Client: How can a nanobody grip a patch of greasy helical side chains, bordered by lysines and exposed backbone, without stranding those polar groups? That is the problem on this ASCH domain-containing protein from Providencia.

The target: MKKNKNENLAILLSIKPIHANRIISGLKTIEIRRKIGQKFRENMKIFIYASSPTKKLLGSAMIDKIVIRNKSEISDIELSSACLSRKDIMNYATGIESINLIYLKNVIPINKNITISDIRALGITVPQSFCYINTLAIS

The starting binder: EVQLVESGGGLVQPGGSLRLSCVGSGRNFIRYSVGWYRQAPGQEPEFLARINPFLEETYADSVKGRFTISRDLAKSTVYLQMDYLKPEDTAVYYCNAENRLLREEAWGQGTQVTVSS

Co-folded model of the target and the binder:
Amino acid sequence: MKKNKNENLAILLSIKPIHANRIISGLKTIEIRRKIGQKFRENMKIFIYASSPTKKLLGSAMIDKIVIRNKSEISDIELSSACLSRKDIMNYATGIESINLIYLKNVIPINKNITISDIRALGITVPQSFCYINTLAIS
Amino acid sequence: EVQLVESGGGLVQPGGSLRLSCVGSGRNFIRYSVGWYRQAPGQEPEFLARINPFLEETYADSVKGRFTISRDLAKSTVYLQMDYLKPEDTAVYYCNAENRLLREEAWGQGTQVTVSS
């Protein structure tokens, strides 16, 4: 198998605490984003970081697939899986027509207290939205 | 350069418990994945457990449910809790620190564990 740069990448994804906890509990299986990175792909590992005020790494998941939807075409099932109302989506998508639906699978909680200070000590700058991590640095 | 010092080995009766410690030194120890291996005389080294900088744990099937790896980032220490010990667990136990991005690796000198009645 040919080794390439993308095989050693994971995503550190910053998410509001309520949504991060819903992902870890299994209630939220779709994460919605206005923008994603060019290297986001199926079967990529995502580390779920809960932003302020929690500021902790809560667990990991894998990207199942990424779907681009016109905001008016998001199904009721997709909204439920994202733990959002249609009103929430229309407010979130103000000024744009299409949004990214990141389907998640294989959620694994990290039941240890890994804080923003711990992440920074590894040389990782915690992002507002996301950053890439070279997995060789943590493997 | 990372240096590792193991401790906590000794003689224990079957069914007993021991906790091994691996203390790391060096500025970047927290960036290393740390694992435990063991080697009995005349045998190949055996992987037991590993904990990475994000505290994700990996276990060999042979020790799942009996051994627990943990890490105290503030103390630069990795522990191996060994429960329900058996005579076949008798070996020299080594900790290993590795950073595959930097291509750096260190081994401790080992600590003897003997399980005997």

Consultant: It has to cover the nonpolar surface while replacing the hydrogen bonds that water supplies. Every structure and outcome here is computed rather than measured, and may be mistaken. Numbering runs sequentially along each chain, and all mutations are in the binder.

Client: Ile30 in CDR1 rests against target Leu122. After I30R, is binding more or less avid?

Consultant: More avid, the prediction suggests, so this becomes the baseline. Arg30 lies against target Ala121, while framework Leu73 leaves target Asp118. A long, polar-tipped chain may suit this helix edge.

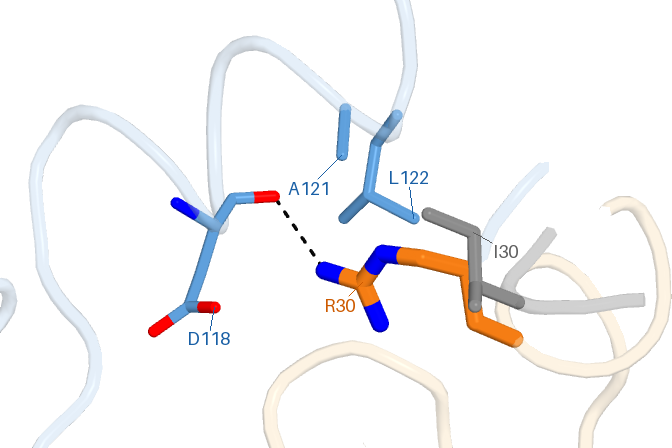
I30R beside target Asp118, Ala121 and Leu122, with the old side chain gray, the new orange and the target blue. The close-ups each come from a single predicted structure, whose polar contacts are dashed; some don't hold up in repeat predictions, and the text doesn't count them.

Client: In CDR2, Asn52 hydrogen-bonds to target Ile138's backbone, Leu55 touches target Lys112 and Ile114, and Glu57 grazes that lysine. CDR3's Arg100 meets target Leu136. Is N52S, L55K, E57D and R100A together better, worse or a tie?

Consultant: Far worse, as predicted, with no reliable placement. Lys55 might repel target Lys112, but no mutation is isolated.

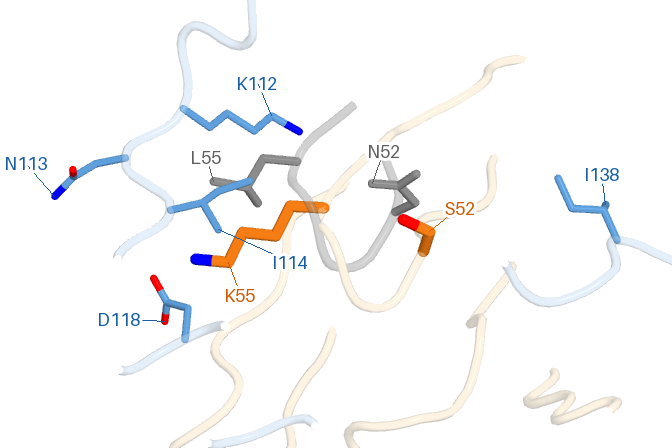
L55K and N52S near target Lys112, Ile114 and Ile138.

Client: CDR1's Ser33 bonds to target Ser139's backbone, and CDR3's Leu101 pairs backbones with target Leu136. CDR2's Phe54 fills a hydrophobic pocket. Do S33A, F54L, L55Y and L101Q affect binding?

Consultant: Yes, they weaken predicted binding. Ala33 loses the bond and Leu54 reaches less of the pocket, while Tyr55 and Gln101 keep their predecessors' contacts. The cause remains unclear.

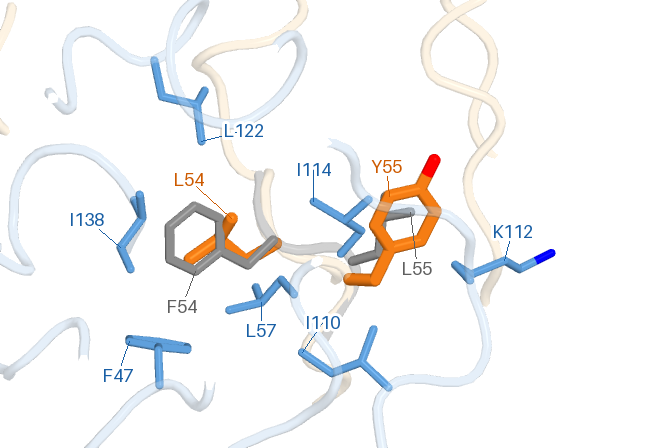
F54L and L55Y among target Phe47, Lys112, Ile114 and Leu122.

Client: Does S33A with L55P, replacing the leucine against target Lys112 and Ile114, bind less or more avidly than the baseline?

Consultant: Much less avidly in the model, and no dependable arrangement emerges. This version of the binder may not tolerate a stiffer loop alongside the loss of Ser33's bond.

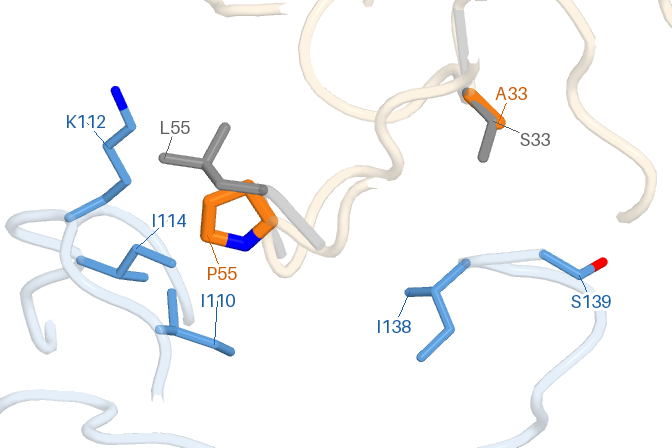
L55P and S33A overlaid on the baseline pose, near target Lys112, Ile114 and Ser139.

Client: Phe54 touches target Phe47, Leu57, Leu122, Ile124, Ile133 and Ile138. After F54L alone, is binding tighter or looser?

Consultant: Apparently neither; predicted binding is about unchanged, and the baseline stays. Leu54 gives up target Ile124 and Ile133, suggesting those contacts are dispensable.

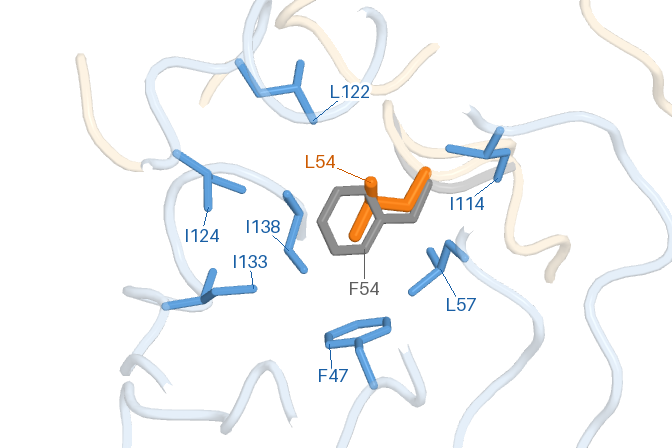
F54L among target Phe47, Leu57, Leu122, Ile124, Ile133 and Ile138.

Client: Arg30 leans on target Ala121, and CDR2's Arg50 brushes target Ser139. How would you tag R30K with R50I?

Consultant: Far worse by prediction, without a convincing pose. Lysine keeps the charge whereas isoleucine removes it, so I suspect position 50, though either could matter.

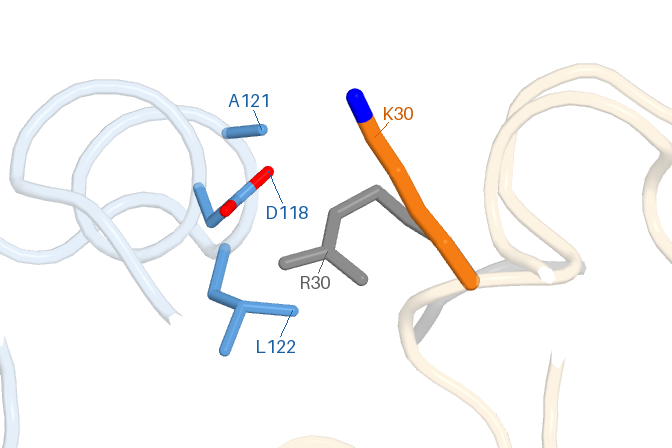
R30K overlaid on the baseline pose, beside target Asp118, Ala121 and Leu122.

Client: CDR1's Asn28 has no lasting contact, Ser33 and Asn52 bond to target backbone, and Phe54 occupies the pocket. Do N28G, S33A, N52S and F54L do anything?

Consultant: Yes, they strengthen predicted binding, and all join the baseline. Both old bonds go, as does Glu56's salt bridge to target Lys45. However, Arg50 now bonds to target Ser139's backbone, Ser52 and Pro53 nestle against that serine, and Leu55's backbone bonds to target Lys112. Leu54 reaches target Ile114, while Gly28 stays free. CDR2 seems to resettle, with no single mutation earning the credit.

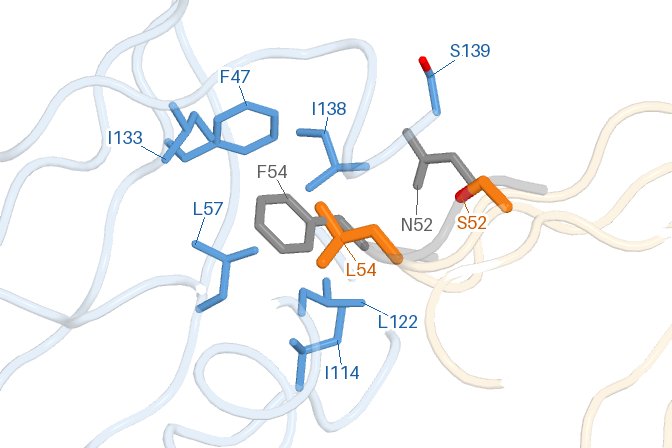
F54L and N52S near target Ile114, Leu122, Ile138 and Ser139.

Client: Arg30 skims the target helix, where CDR1's Arg31 bonds to target Ala121's backbone. Ser52 touches target Ser139, and Leu54 the pocket. Would R30N, R31K, S52T and L54F bind less or more avidly?

Consultant: Far less avidly, by computation. Phe54 regains its broad contacts and Thr52 still meets target Ser139, but Lys31 lacks the backbone bond, and target Lys112 loses its bonds to binder Leu55 and Glu57. Extra hydrophobic contact apparently cannot compensate.

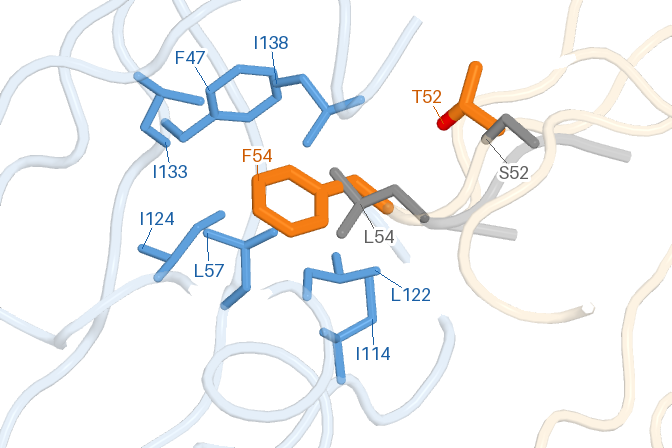
L54F and S52T among target Phe47, Leu122, Ile124 and Ile138.

Client: Leu101 lies against target Asn134, Leu136 and Ala137. After L101P, is binding stronger or weaker?

Consultant: Much weaker, the model suggests. Pro101 retains the latter two but misses target Asn134. Its ring probably shortens the reach and constrains CDR3.

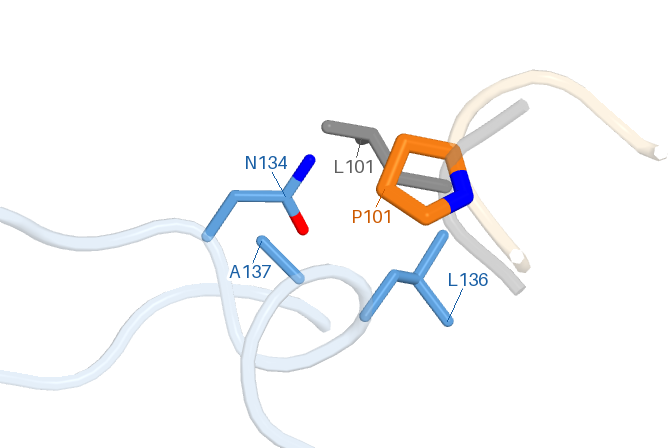
L101P beside target Asn134, Leu136 and Ala137.

Client: R30S, L54Y, L55G and L101V alter the residues at the target's helix edge, pocket, Lys112 and Leu136, respectively. Better, worse or tie?

Consultant: Predicted far worse, with no trustworthy placement. A buried hydroxyl, a looser loop or shorter side chains could each contribute.

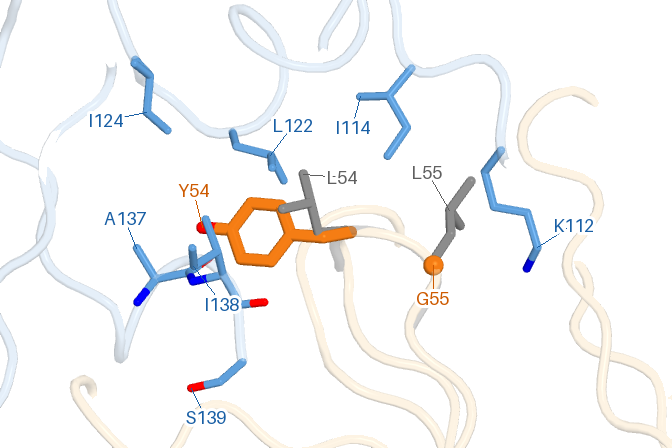
L54Y and L55G overlaid on the baseline pose, near target Lys112, Ile114 and Leu122.

Client: Arg30 grazes target Asp118, Ala121 and Leu122; CDR3's Leu102 has no stable partner. Does R30N with L102R matter?

Consultant: Yes, expected binding falls sharply. Asn30 brushes only target Leu122, and Arg102 finds no partner. Such small contact changes don't explain the drop.

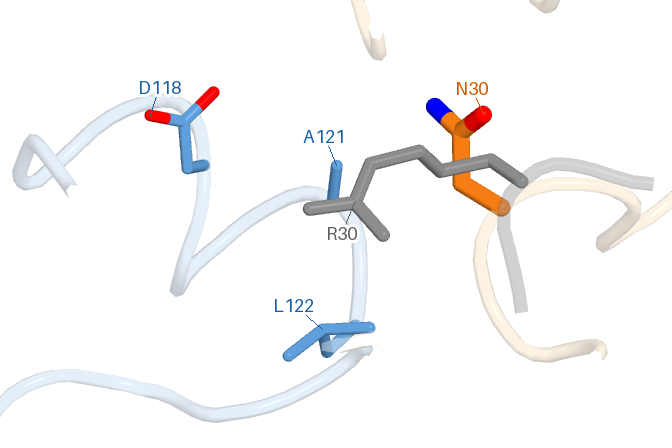
R30N beside target Asp118, Ala121 and Leu122.

Client: Glu57 forms a salt bridge with target Lys112. Does the E57R variant bind less or more avidly than the baseline?

Consultant: Less avidly, as modelled. Arg57 holds no lasting contact, probably because like charges replace an attractive pair.

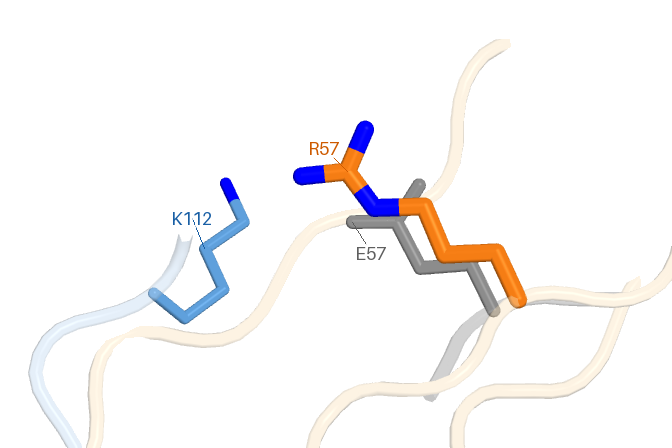
E57R beside target Lys112.

Client: Ala33 brushes target Ser139, Leu54 sits in the pocket, Glu57 pairs with target Lys112, and CDR3's Arg103 is unengaged. After A33Q, L54N, E57L and R103K, is binding tighter or looser?

Consultant: Far looser in prediction, with no settled pose. Putting an amide among hydrocarbons while removing the salt bridge plausibly mismatches both surfaces.

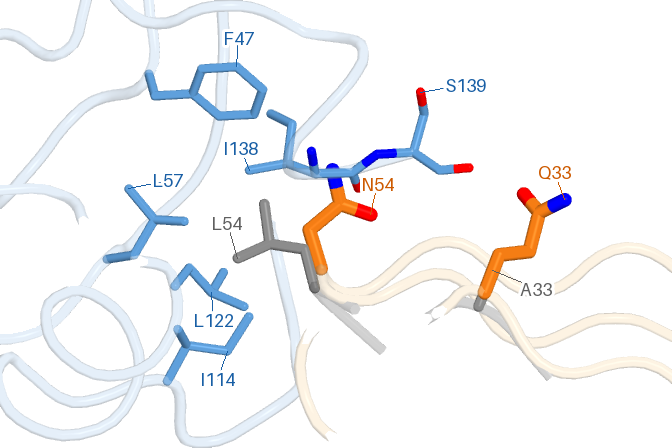
L54N and A33Q overlaid on the baseline pose, near target Leu122, Ile138 and Ser139.

Client: Arg50 bonds to target Ser139's backbone, and Leu54 contacts target Leu57, Ile114, Leu122 and Ile138. Which tag fits R50H with L54F?

Consultant: Far worse, computationally, and the placement is uncertain. Histidine may be too short for that bond, though phenylalanine could also disturb the resettled loop.

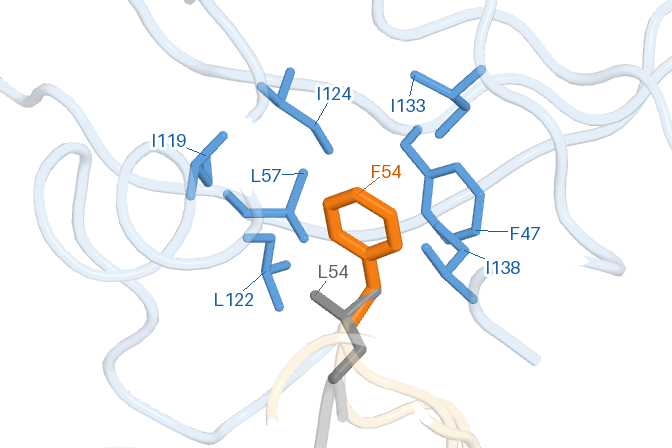
L54F among target Phe47, Leu57, Leu122 and Ile138.

Client: Leu55's backbone bonds to target Lys112, while Leu102 remains unengaged. Does L55P with L102R change binding?

Consultant: Yes, it strengthens predicted binding, and both enter the baseline. Pro55 trades that bond for contact with target Lys112 and Ile114, and Ser52 gains a bond to target Ile138's backbone. Arg102 still has no steady partner. Proline may brace the resettled CDR2, although it fares badly with S33A in the earlier setting; its own effect isn't isolated.

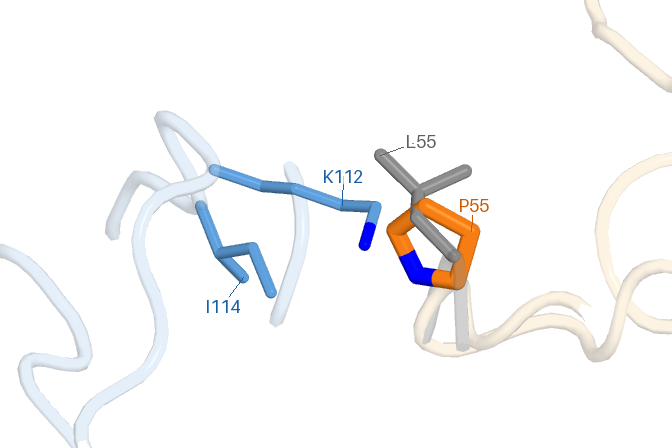
L55P beside target Lys112 and Ile114.

Client: Arg30 touches target Leu122, Arg100 touches target Leu136, and Arg31 and Ser52 bond to target backbone. Would R30K, R31S, S52N and R100K bind less or more avidly?

Consultant: Much less avidly, the prediction says, with no credible pose. Changing side-chain lengths may put those backbone bonds out of register.

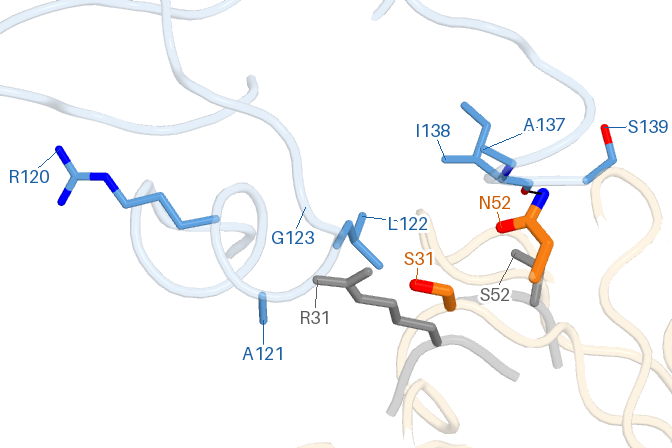
S52N and R31S near target Ala121, Leu122, Ile138 and Ser139.

Client: Ser52 bonds to target Ile138 and touches target Ser139. After S52K alone, is binding stronger or weaker?

Consultant: Weaker, it seems from the model. Lys52 keeps the touch but loses the bond. Leu54 gains pocket contacts, while Leu101 leaves target Asn134, suggesting that the long chain shifts the binder.

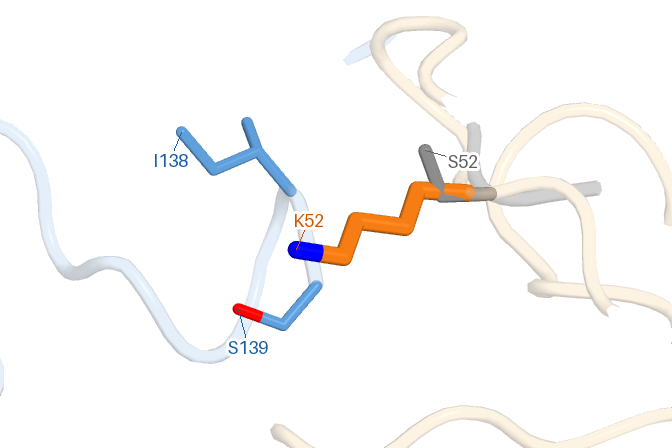
S52K beside target Ile138 and Ser139.

Client: Which design comes out best overall?

Consultant: The one carrying N28G, I30R, S33A, N52S, F54L, L55P and L102R. It is predicted to bind far better than the start, with a confidently modelled interface.

Its sequence: EVQLVESGGGLVQPGGSLRLSCVGSGRGFRRYAVGWYRQAPGQEPEFLARISPLPEETYADSVKGRFTISRDLAKSTVYLQMDYLKPEDTAVYYCNAENRLRREEAWGQGTQVTVSS

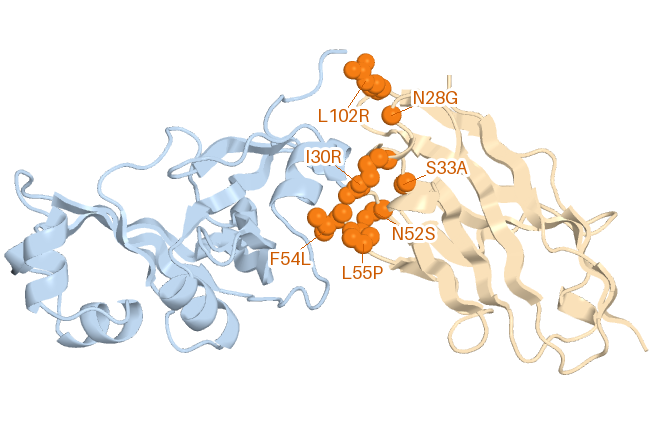
The final complex, with the target pale blue, the binder pale orange and the mutated side chains as orange spheres.

Client: So what does this target want from a binder?

Consultant: The predictions favor a compact hydrophobic CDR2 surrounded by polar anchors. Binder Pro53, Leu54 and Pro55 together cover target Ile138 and Ile114, with no need for an aromatic ring. Long Arg31 and Arg50 and small Ser52 bond to the target backbone at Ala121, Ser139 and Ile138, respectively. Acidic Glu57 pairs with target Lys112, Arg30 rests on target Leu122, and Arg100 and Leu101 cover the region around target Leu136.

They disfavor a positive charge at binder position 57, lysine at 52 and proline at 101. Replacing the arginines at 30, 31 or 50, or making 54 polar, also looks risky, though that evidence comes from combined mutations.